Interviewer: What is the target?

Designer: A CdiI immunity protein domain-containing protein from Kribbella, possibly just one domain of it. The site combines helices bearing aromatic side chains with loops rich in acidic ones. All structures and binding outcomes here are model predictions, and experiments might show something different.

Interviewer: The target sequence is: MTEEIHVSYSGEYWLKHSDAPFATFLAVVQSHLHSEADPDNFAALKRRAQSDRPDDAELQTFRSELSRLLAGDREGLPSDAIGLAADGDDWSTDDEFLLWLWQQLYPNEPVPSGQ

The starting binder, a nanobody numbered sequentially along its chain, is: EVQLVESGGGLVQAGDSLRLSCTASGRTSRYRALAWFRQAPGKEREFVSVINSSDGTTDYADSVRGRFSISADSAKNTVYLQMNSLKPEDTAVYYCAVARFFTLDLRLLLAMKFHWGQGTQVTVSS

Computed backbone of the complex, before any changes:
């Protein structure tokens, strides 16, 4: 097979490495759901997701990355990354948070699944 | 950290009204879902009402809709539950609760971790 590059990311790596695994998802979570973010930012994210504009490239990437996470694709994602981005204790597990987030943002769509 | 203190409970007759208050202290500005729950003896805690502290949107359990009214006074960090036409089946400990995010989807609202008050007893006799 072809060359494989292993980069181990840690901390809030998405702040410096926008092309790293799940960086768009983590950045959007941090700006809208982090414990220090304005709580009204989540309401704004919901409106943005429900408008579903095809030219909103950031949100299209965010949706794609969230779909991959829910389908079980976590390749390259450090285990503490979601907790750092959200910096909250509102859910017991990352899986509970991811499911809740999808159902809030895309309530009329099936939850992505990897079976 | 947030702390919630309920008051206004008591013993009343069927048909009476009561107004419950919940005063919040600590990190109060981060919460957008302000809610009331209740727990009758031997039953699980159940949702009663919620208000969005940002825009005042409300929702109610079907069992109390039309009889109960939730409101908030942001200047006093206080949420209220006006309970009219009380029935013996309204007898319960009433809990104030807050969560970071508001939603009208009850399933998703209940999936969040709430911060709870200590509760206030309401007893409605026939």
């Amino acid at each position: 097979m072809t060359e494989e590059i292993h980069v181990s990311y840690s901390g809030e790596y998405w702040l410096k490495h926008s092309d790293a695994p799940f960086a768009t998802f983590l950045a959007v979570v941090q700006s809208h759901l982090h414990s220090e973010a304005d709580p009204d930012n989540f309401a704004a994210l919901k409106r943005r997701a429900q408008s579903d504009r095809p030219d909103d490239a950031e949100l299209q990437t965010f949706r794609s990355e969230l779909s991959r996470l829910l389908a079980g694709d976590r390749e390259g994602l450090p285990s503490d990354a979601i907790g750092l981005a959200a910096d909250g204790d509102d859910w017991s597990t990352d899986d509970e948070f991811l499911l809740w987030l999808w159902q809030q943002l895309y309530p009329n769509e099936p939850v992505p699944s990897g079976q | 950290e947030v702390q919630l203190v309920e008051s206004g409970g008591g013993l009343v007759q069927a048909g009476d009204s009561l107004r419950l208050s919940c005063t919040a202290s600590g990190r109060t500005s981060r919460y957008r879902a302000l809610a009331w729950f209740r727990q009758a003896p031997g039953k699980e805690r159940e949702f009663v009402s919620v208000i969005n502290s940002s825009d005042g949107t409300t929702d109610y359990a079907d069992s109390v809709r039309g009889r109960f009214s939730i409101s908030a006074d942001s200047a006093k960090n206080t949420v209220y539950l006006q309970m009219n036409s009380l029935k013996p089946e309204d007898t319960a400990v009433y809990y104030c609760a807050v969560a970071r995010f508001f939603t009208l989807d009850l399933r998703l609202l209940l999936a969040m971790k709430f911060h709870w008050g200590q509760g206030t007893q309401v007893t409605v006799s026939s």

That is our first baseline, the best design so far, on which each round builds. Would Arg30 to Ile in CDR1, with Met112 to Lys in CDR3, be a gain or a loss?

Designer: A large predicted loss, with no reliable binding pose. Arg30 only grazes the target, but Met112 rests against the target's Trp91 and Trp100. A charge may suit that greasy surface poorly, though the substitutions aren't tested separately.

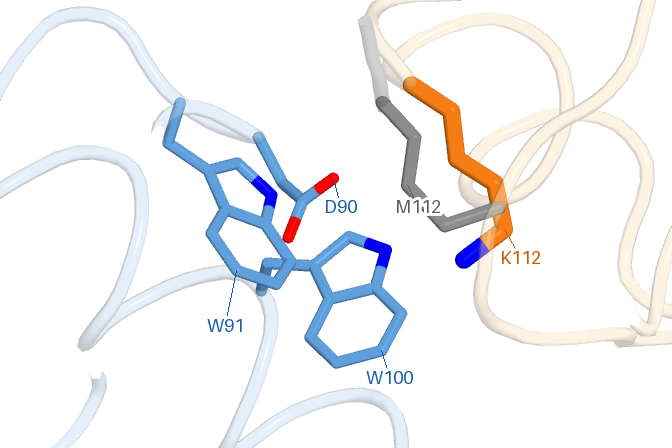
Met112 to Lys, overlaid on the earlier pose near target Asp90, Trp91 and Trp100, with the old side chain gray, the new one orange and target residues blue. The close-ups each come from a single predicted structure, whose polar contacts are dashed; the text goes by what most predictions agree on, which may be fewer bonds.

Interviewer: How would you label Arg100 to Leu, in CDR3: gain, loss or neutral?

Designer: A large computed loss. Arg100 forms a salt bridge with target Asp90 and hydrogen bonds to the backbone of target Leu33 and His34. Leucine's side chain can do neither, which probably explains why no convincing pose remains.

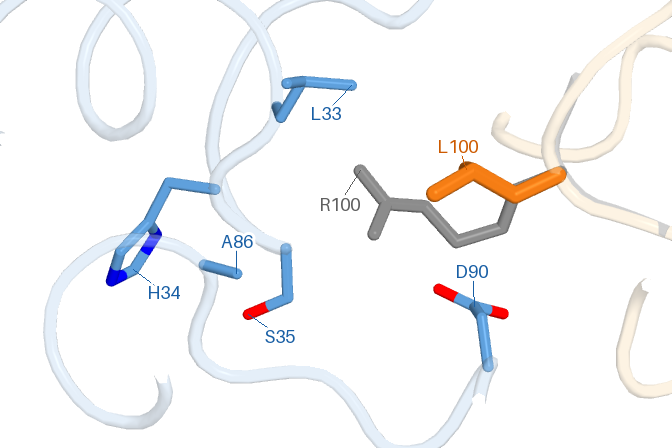
Arg100 to Leu, overlaid on the earlier pose near target Leu33, His34 and Asp90.

Interviewer: Do Arg100 to Lys and Phe102 to Tyr make the binder less effective?

Designer: Yes, far less in the model, and its placement becomes uncertain. Lysine keeps the charge but lacks arginine's broad, flat head, which can donate hydrogen bonds to several partners. Phe102 bonds to target Lys46 through its backbone, as tyrosine also could, so I suspect the lysine without being able to isolate it.

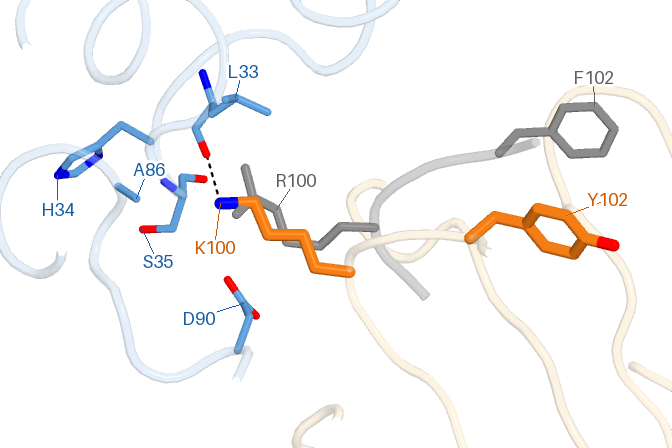
Arg100 to Lys and Phe102 to Tyr, with target Leu33, His34 and Asp90.

Interviewer: Your verdict on Thr57 to Ile, in CDR2, with Phe102 to Val?

Designer: Predicted to be beneficial, so both enter the baseline. Neither residue at 57 makes steady contact, while the backbone hydrogen bond at 102 moves from target Lys46 to target Trp100. That suggests the loop sits differently, but neither substitution can take the credit alone.

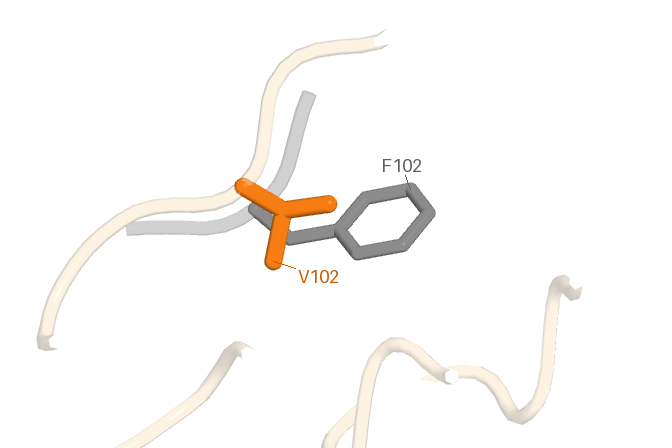
Phe102 to Val, with the old binder overlaid on the new pose and no target residue close enough to draw.

Interviewer: Is Arg30 to Tyr with Leu108 to Val a gain or a loss?

Designer: A heavy predicted loss, without a dependable pose. Arg30 just brushes target Ser35. In this baseline, CDR3's Leu108 lies against target Trp91, Glu96, Leu99 and Trp100, and its backbone bonds to Trp91. Valine may be too short to fill that space, though the tyrosine could contribute.

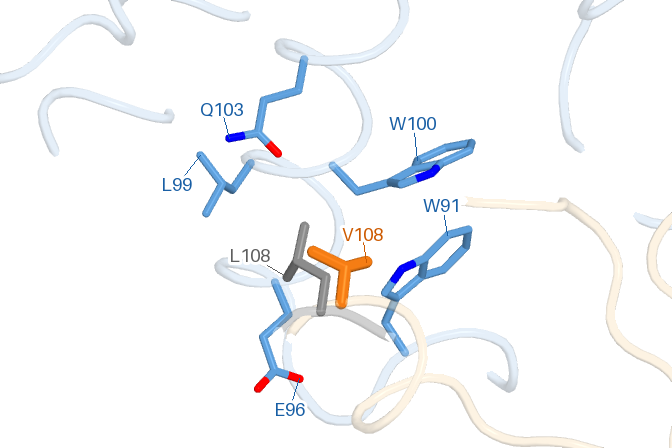
Leu108 to Val, with target Trp91, Glu96, Leu99 and Trp100.

Interviewer: What label does Asp105 to Asn, in CDR3, get?

Designer: Loss, and a large one in the prediction. Asp105 hydrogen bonds to target Gln103 and presses against it. Asparagine keeps the bond and loses the packing, which hardly explains so big a drop. Perhaps the negative charge helps hold the loop's shape.

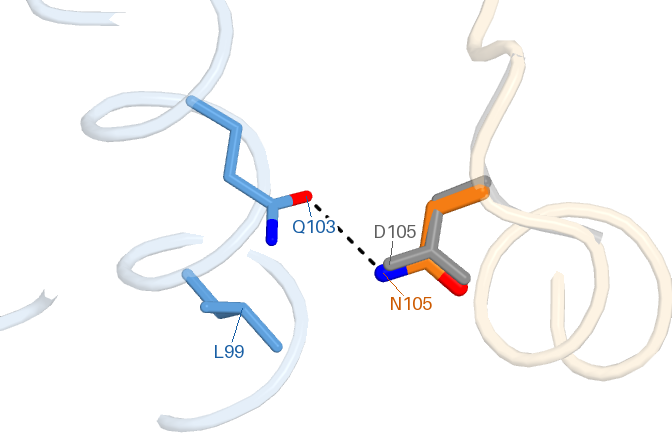
Asp105 to Asn, beside target Leu99 and Gln103.

Interviewer: Does Phe101 to Asp, together with Asp105 to Asn, weaken binding?

Designer: Yes, the model has it much weaker and finds no clear pose. The binder's Phe101 nestles among target Leu33, Asp90, Trp91, Phe97 and Trp100. Aspartate would put a charge in a mostly hydrophobic pocket, beside another acid. But Asn105 is already damaging alone, so the cost of Asp101 is unknown.

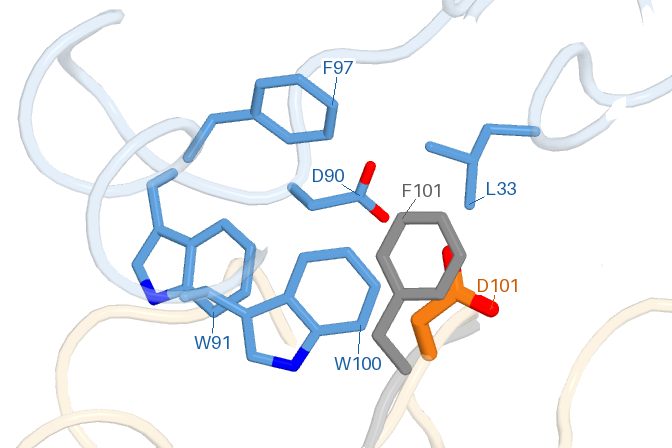
Phe101 to Asp, overlaid on the earlier pose near target Leu33, Asp90, Trp91, Phe97 and Trp100.

Interviewer: And the verdict on Phe101 to Leu?

Designer: Strongly beneficial, as computed, and it joins the baseline. Leucine gives up target Leu33 but keeps Asp90, Trp91, Phe97 and Trp100. Meanwhile the binder's Lys113 gains a salt bridge to target Asp89 and packing against Trp91. My inference is that a smaller, still hydrophobic side chain lets CDR3 settle more snugly.

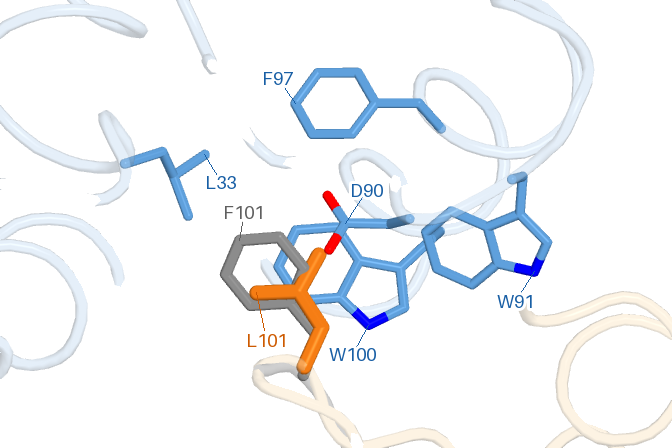
Phe101 to Leu, among target Leu33, Asp90, Trp91, Phe97 and Trp100.

Interviewer: Would Leu101 to Lys with Asp105 to Thr gain or lose?

Designer: It is predicted to lose badly, leaving no trustworthy pose. Lysine brings a charge into leucine's aromatic pocket, and threonine removes the carboxylate facing target Gln103. Either could be responsible.

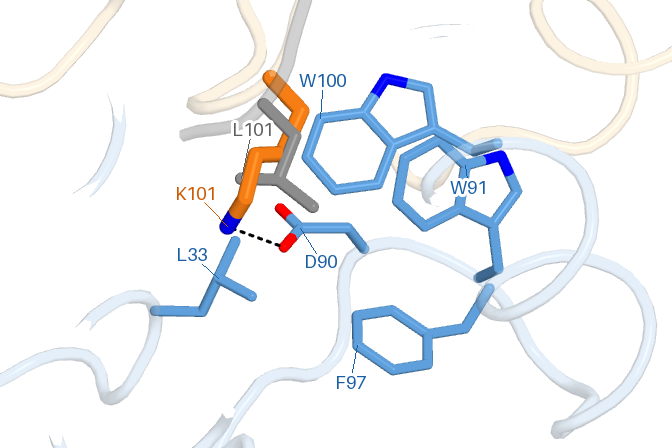
Leu101 to Lys, among target Leu33, Asp90, Trp91, Phe97 and Trp100.

Interviewer: Gain, loss or neutral for Arg32 to Trp, in CDR1, with Lys113 to Asn, in CDR3?

Designer: A large modelled loss, with the pose unresolved. Arg32 leans on target Pro39. Lys113 runs along the target loop from Asp89 to Ser92, pairing its charge with Asp89 and its backbone with that of Asp90. Short, neutral asparagine cannot make that salt bridge, though the bulky tryptophan may also interfere.

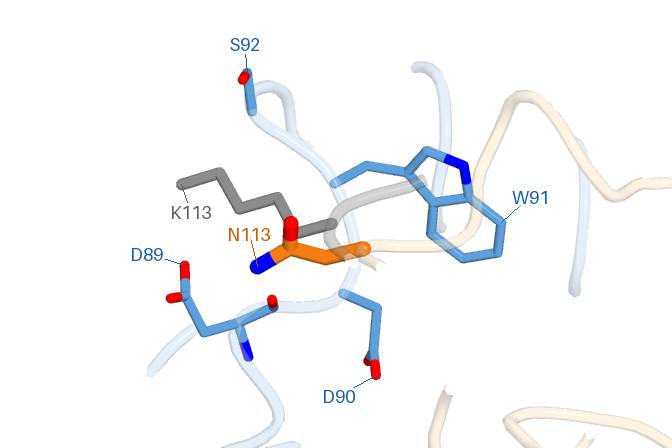
Lys113 to Asn, overlaid on the earlier pose near target Asp89, Asp90, Trp91 and Ser92.

Interviewer: Is the binder less effective with Leu101 to Ile and Leu108 to Gln?

Designer: Yes, it is expected to be far less effective, and no firm pose emerges. Both leucines pack against target Trp91 and Trp100. Isoleucine branches nearer the backbone and may fit differently, while glutamine makes a hydrophobic contact polar. Their effects can't be separated.

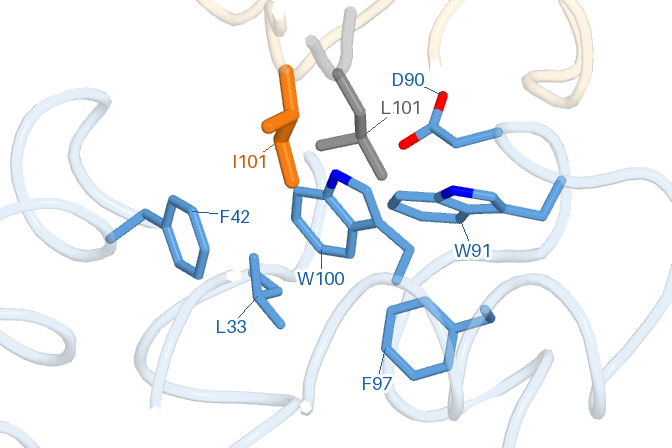
Leu101 to Ile, with target Leu33, Phe42, Trp91, Phe97 and Trp100.

Interviewer: Verdict on Val102 to Phe with Arg107 to His, both in CDR3?

Designer: Beneficial by prediction, and both carry forward. The restored Phe102 keeps the backbone bond to target Trp100, so that bond doesn't require valine. Neither residue at 107 holds a steady contact, and the binder's Arg32 loses its packing on target Pro39. The contacts don't explain this gain.

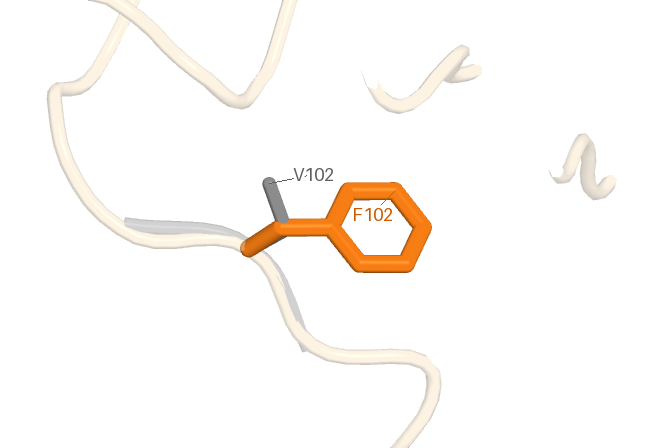
Val102 to Phe, with no target residue close enough to draw.

Interviewer: Thr103 to Val with Asp105 to Gly: gain or loss?

Designer: A steep predicted loss. The binder's Thr103 only skims target Trp100, Gln103 and Gln104, whereas valine packs against Trp91 and Trp100. Glycine, however, drops the hold on target Gln103 and may loosen the loop. Added packing at one position doesn't guarantee a better design.

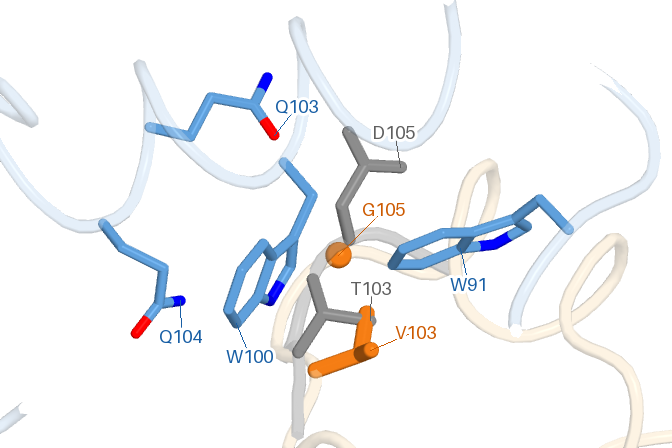
Thr103 to Val and Asp105 to Gly, with target Trp91, Trp100, Gln103 and Gln104.

Interviewer: How do you label Arg30 to Ile with Arg100 to Ser?

Designer: A major computed loss. Ile30 gives up only faint contact with target Ser35 and Glu36. Ser100 still hydrogen bonds to target Asp90, but the salt bridge and the bond to target Leu33's backbone are gone. As with leucine and lysine there, arginine's combination of reach, charge and hydrogen bonding seems hard to replace.

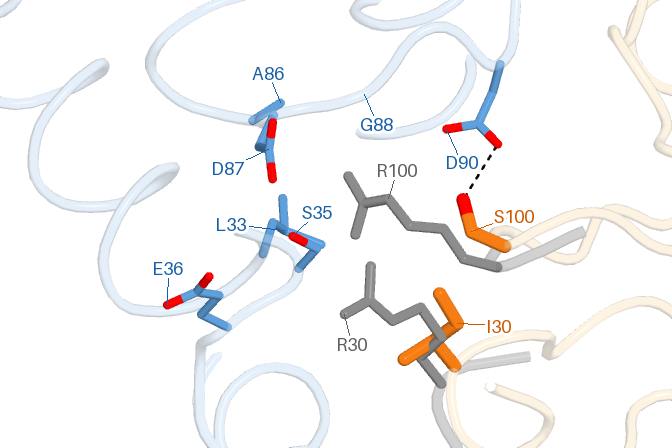
Arg100 to Ser and Arg30 to Ile, with target Leu33, Ser35, Glu36 and Asp90.

Interviewer: Does Thr103 to Gly reduce the binder's effectiveness?

Designer: Yes, sharply in the model, which can no longer place it with confidence. Threonine's light contacts don't account for that. It may instead brace CDR3, a job that flexible glycine would do poorly.

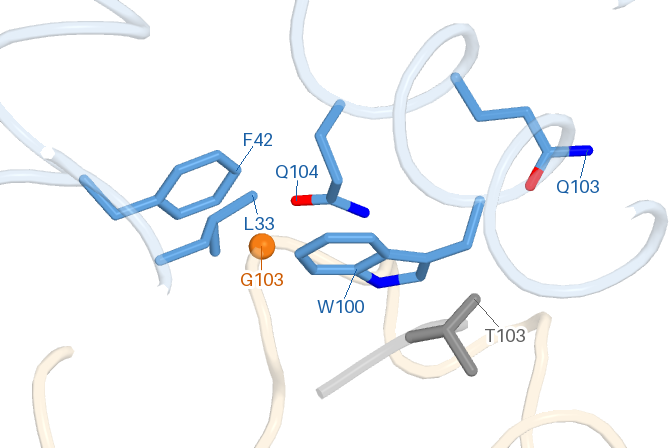
Thr103 to Gly, overlaid on the earlier pose near target Trp100, Gln103 and Gln104.

Interviewer: What is the verdict on Arg32 to Gln with Thr103 to Ile?

Designer: Predicted to be very detrimental, with no settled pose. Arg32 now scarcely reaches target Pro39, and Thr103 is also marginal, so contacts explain little. Isoleucine, like valine and glycine, lacks threonine's hydroxyl, which may matter, but Gln32 could share the blame.

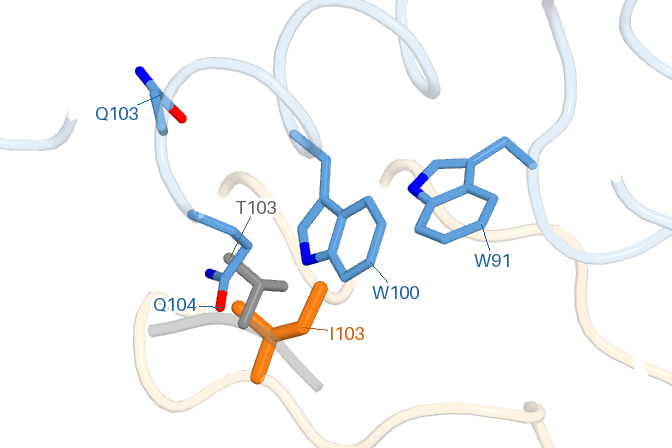
Thr103 to Ile, with target Trp91, Trp100, Gln103 and Gln104.

Interviewer: Which design comes out best?

Designer: The baseline from round twelve: EVQLVESGGGLVQAGDSLRLSCTASGRTSRYRALAWFRQAPGKEREFVSVINSSDGITDYADSVRGRFSISADSAKNTVYLQMNSLKPEDTAVYYCAVARLFTLDLHLLLAMKFHWGQGTQVTVSS

It differs from the start by Thr57 to Ile, Phe101 to Leu and Arg107 to His. Its predicted binding is far better, and its modelled interface is confident.

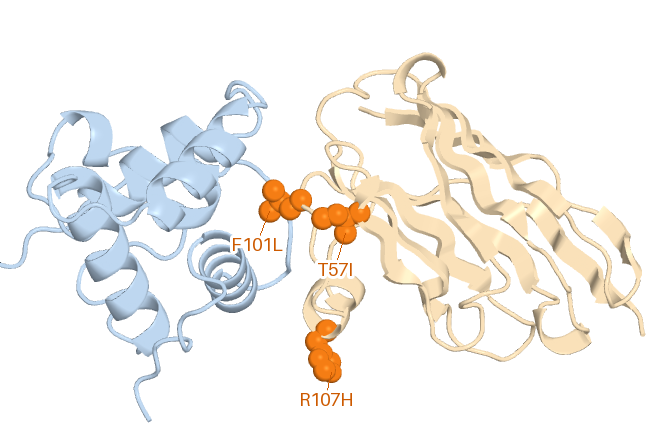
The final complex, with the target pale blue, the binder pale orange and side chains that differ from the start as orange spheres.

Interviewer: So what does this target want from a binder?

Designer: The predictions favor a CDR3 that covers the target's Trp91 and Trp100 with hydrophobic side chains and meets the neighboring acids with positive charges. On the binder, leucine beats phenylalanine at 101, with Leu108 and Met112 completing the hydrophobic patch. Arg100 pairs with target Asp90, Lys113 with target Asp89, and Asp105 holds target Gln103. Position 102 bonds through its backbone and accepts phenylalanine or valine.

The clearest things to avoid, from single substitutions, are leucine at 100, asparagine at 105 and glycine at 103. Paired substitutions also argue, less directly, against charged or polar residues in the hydrophobic patch, shortening Leu108, or replacing Lys113.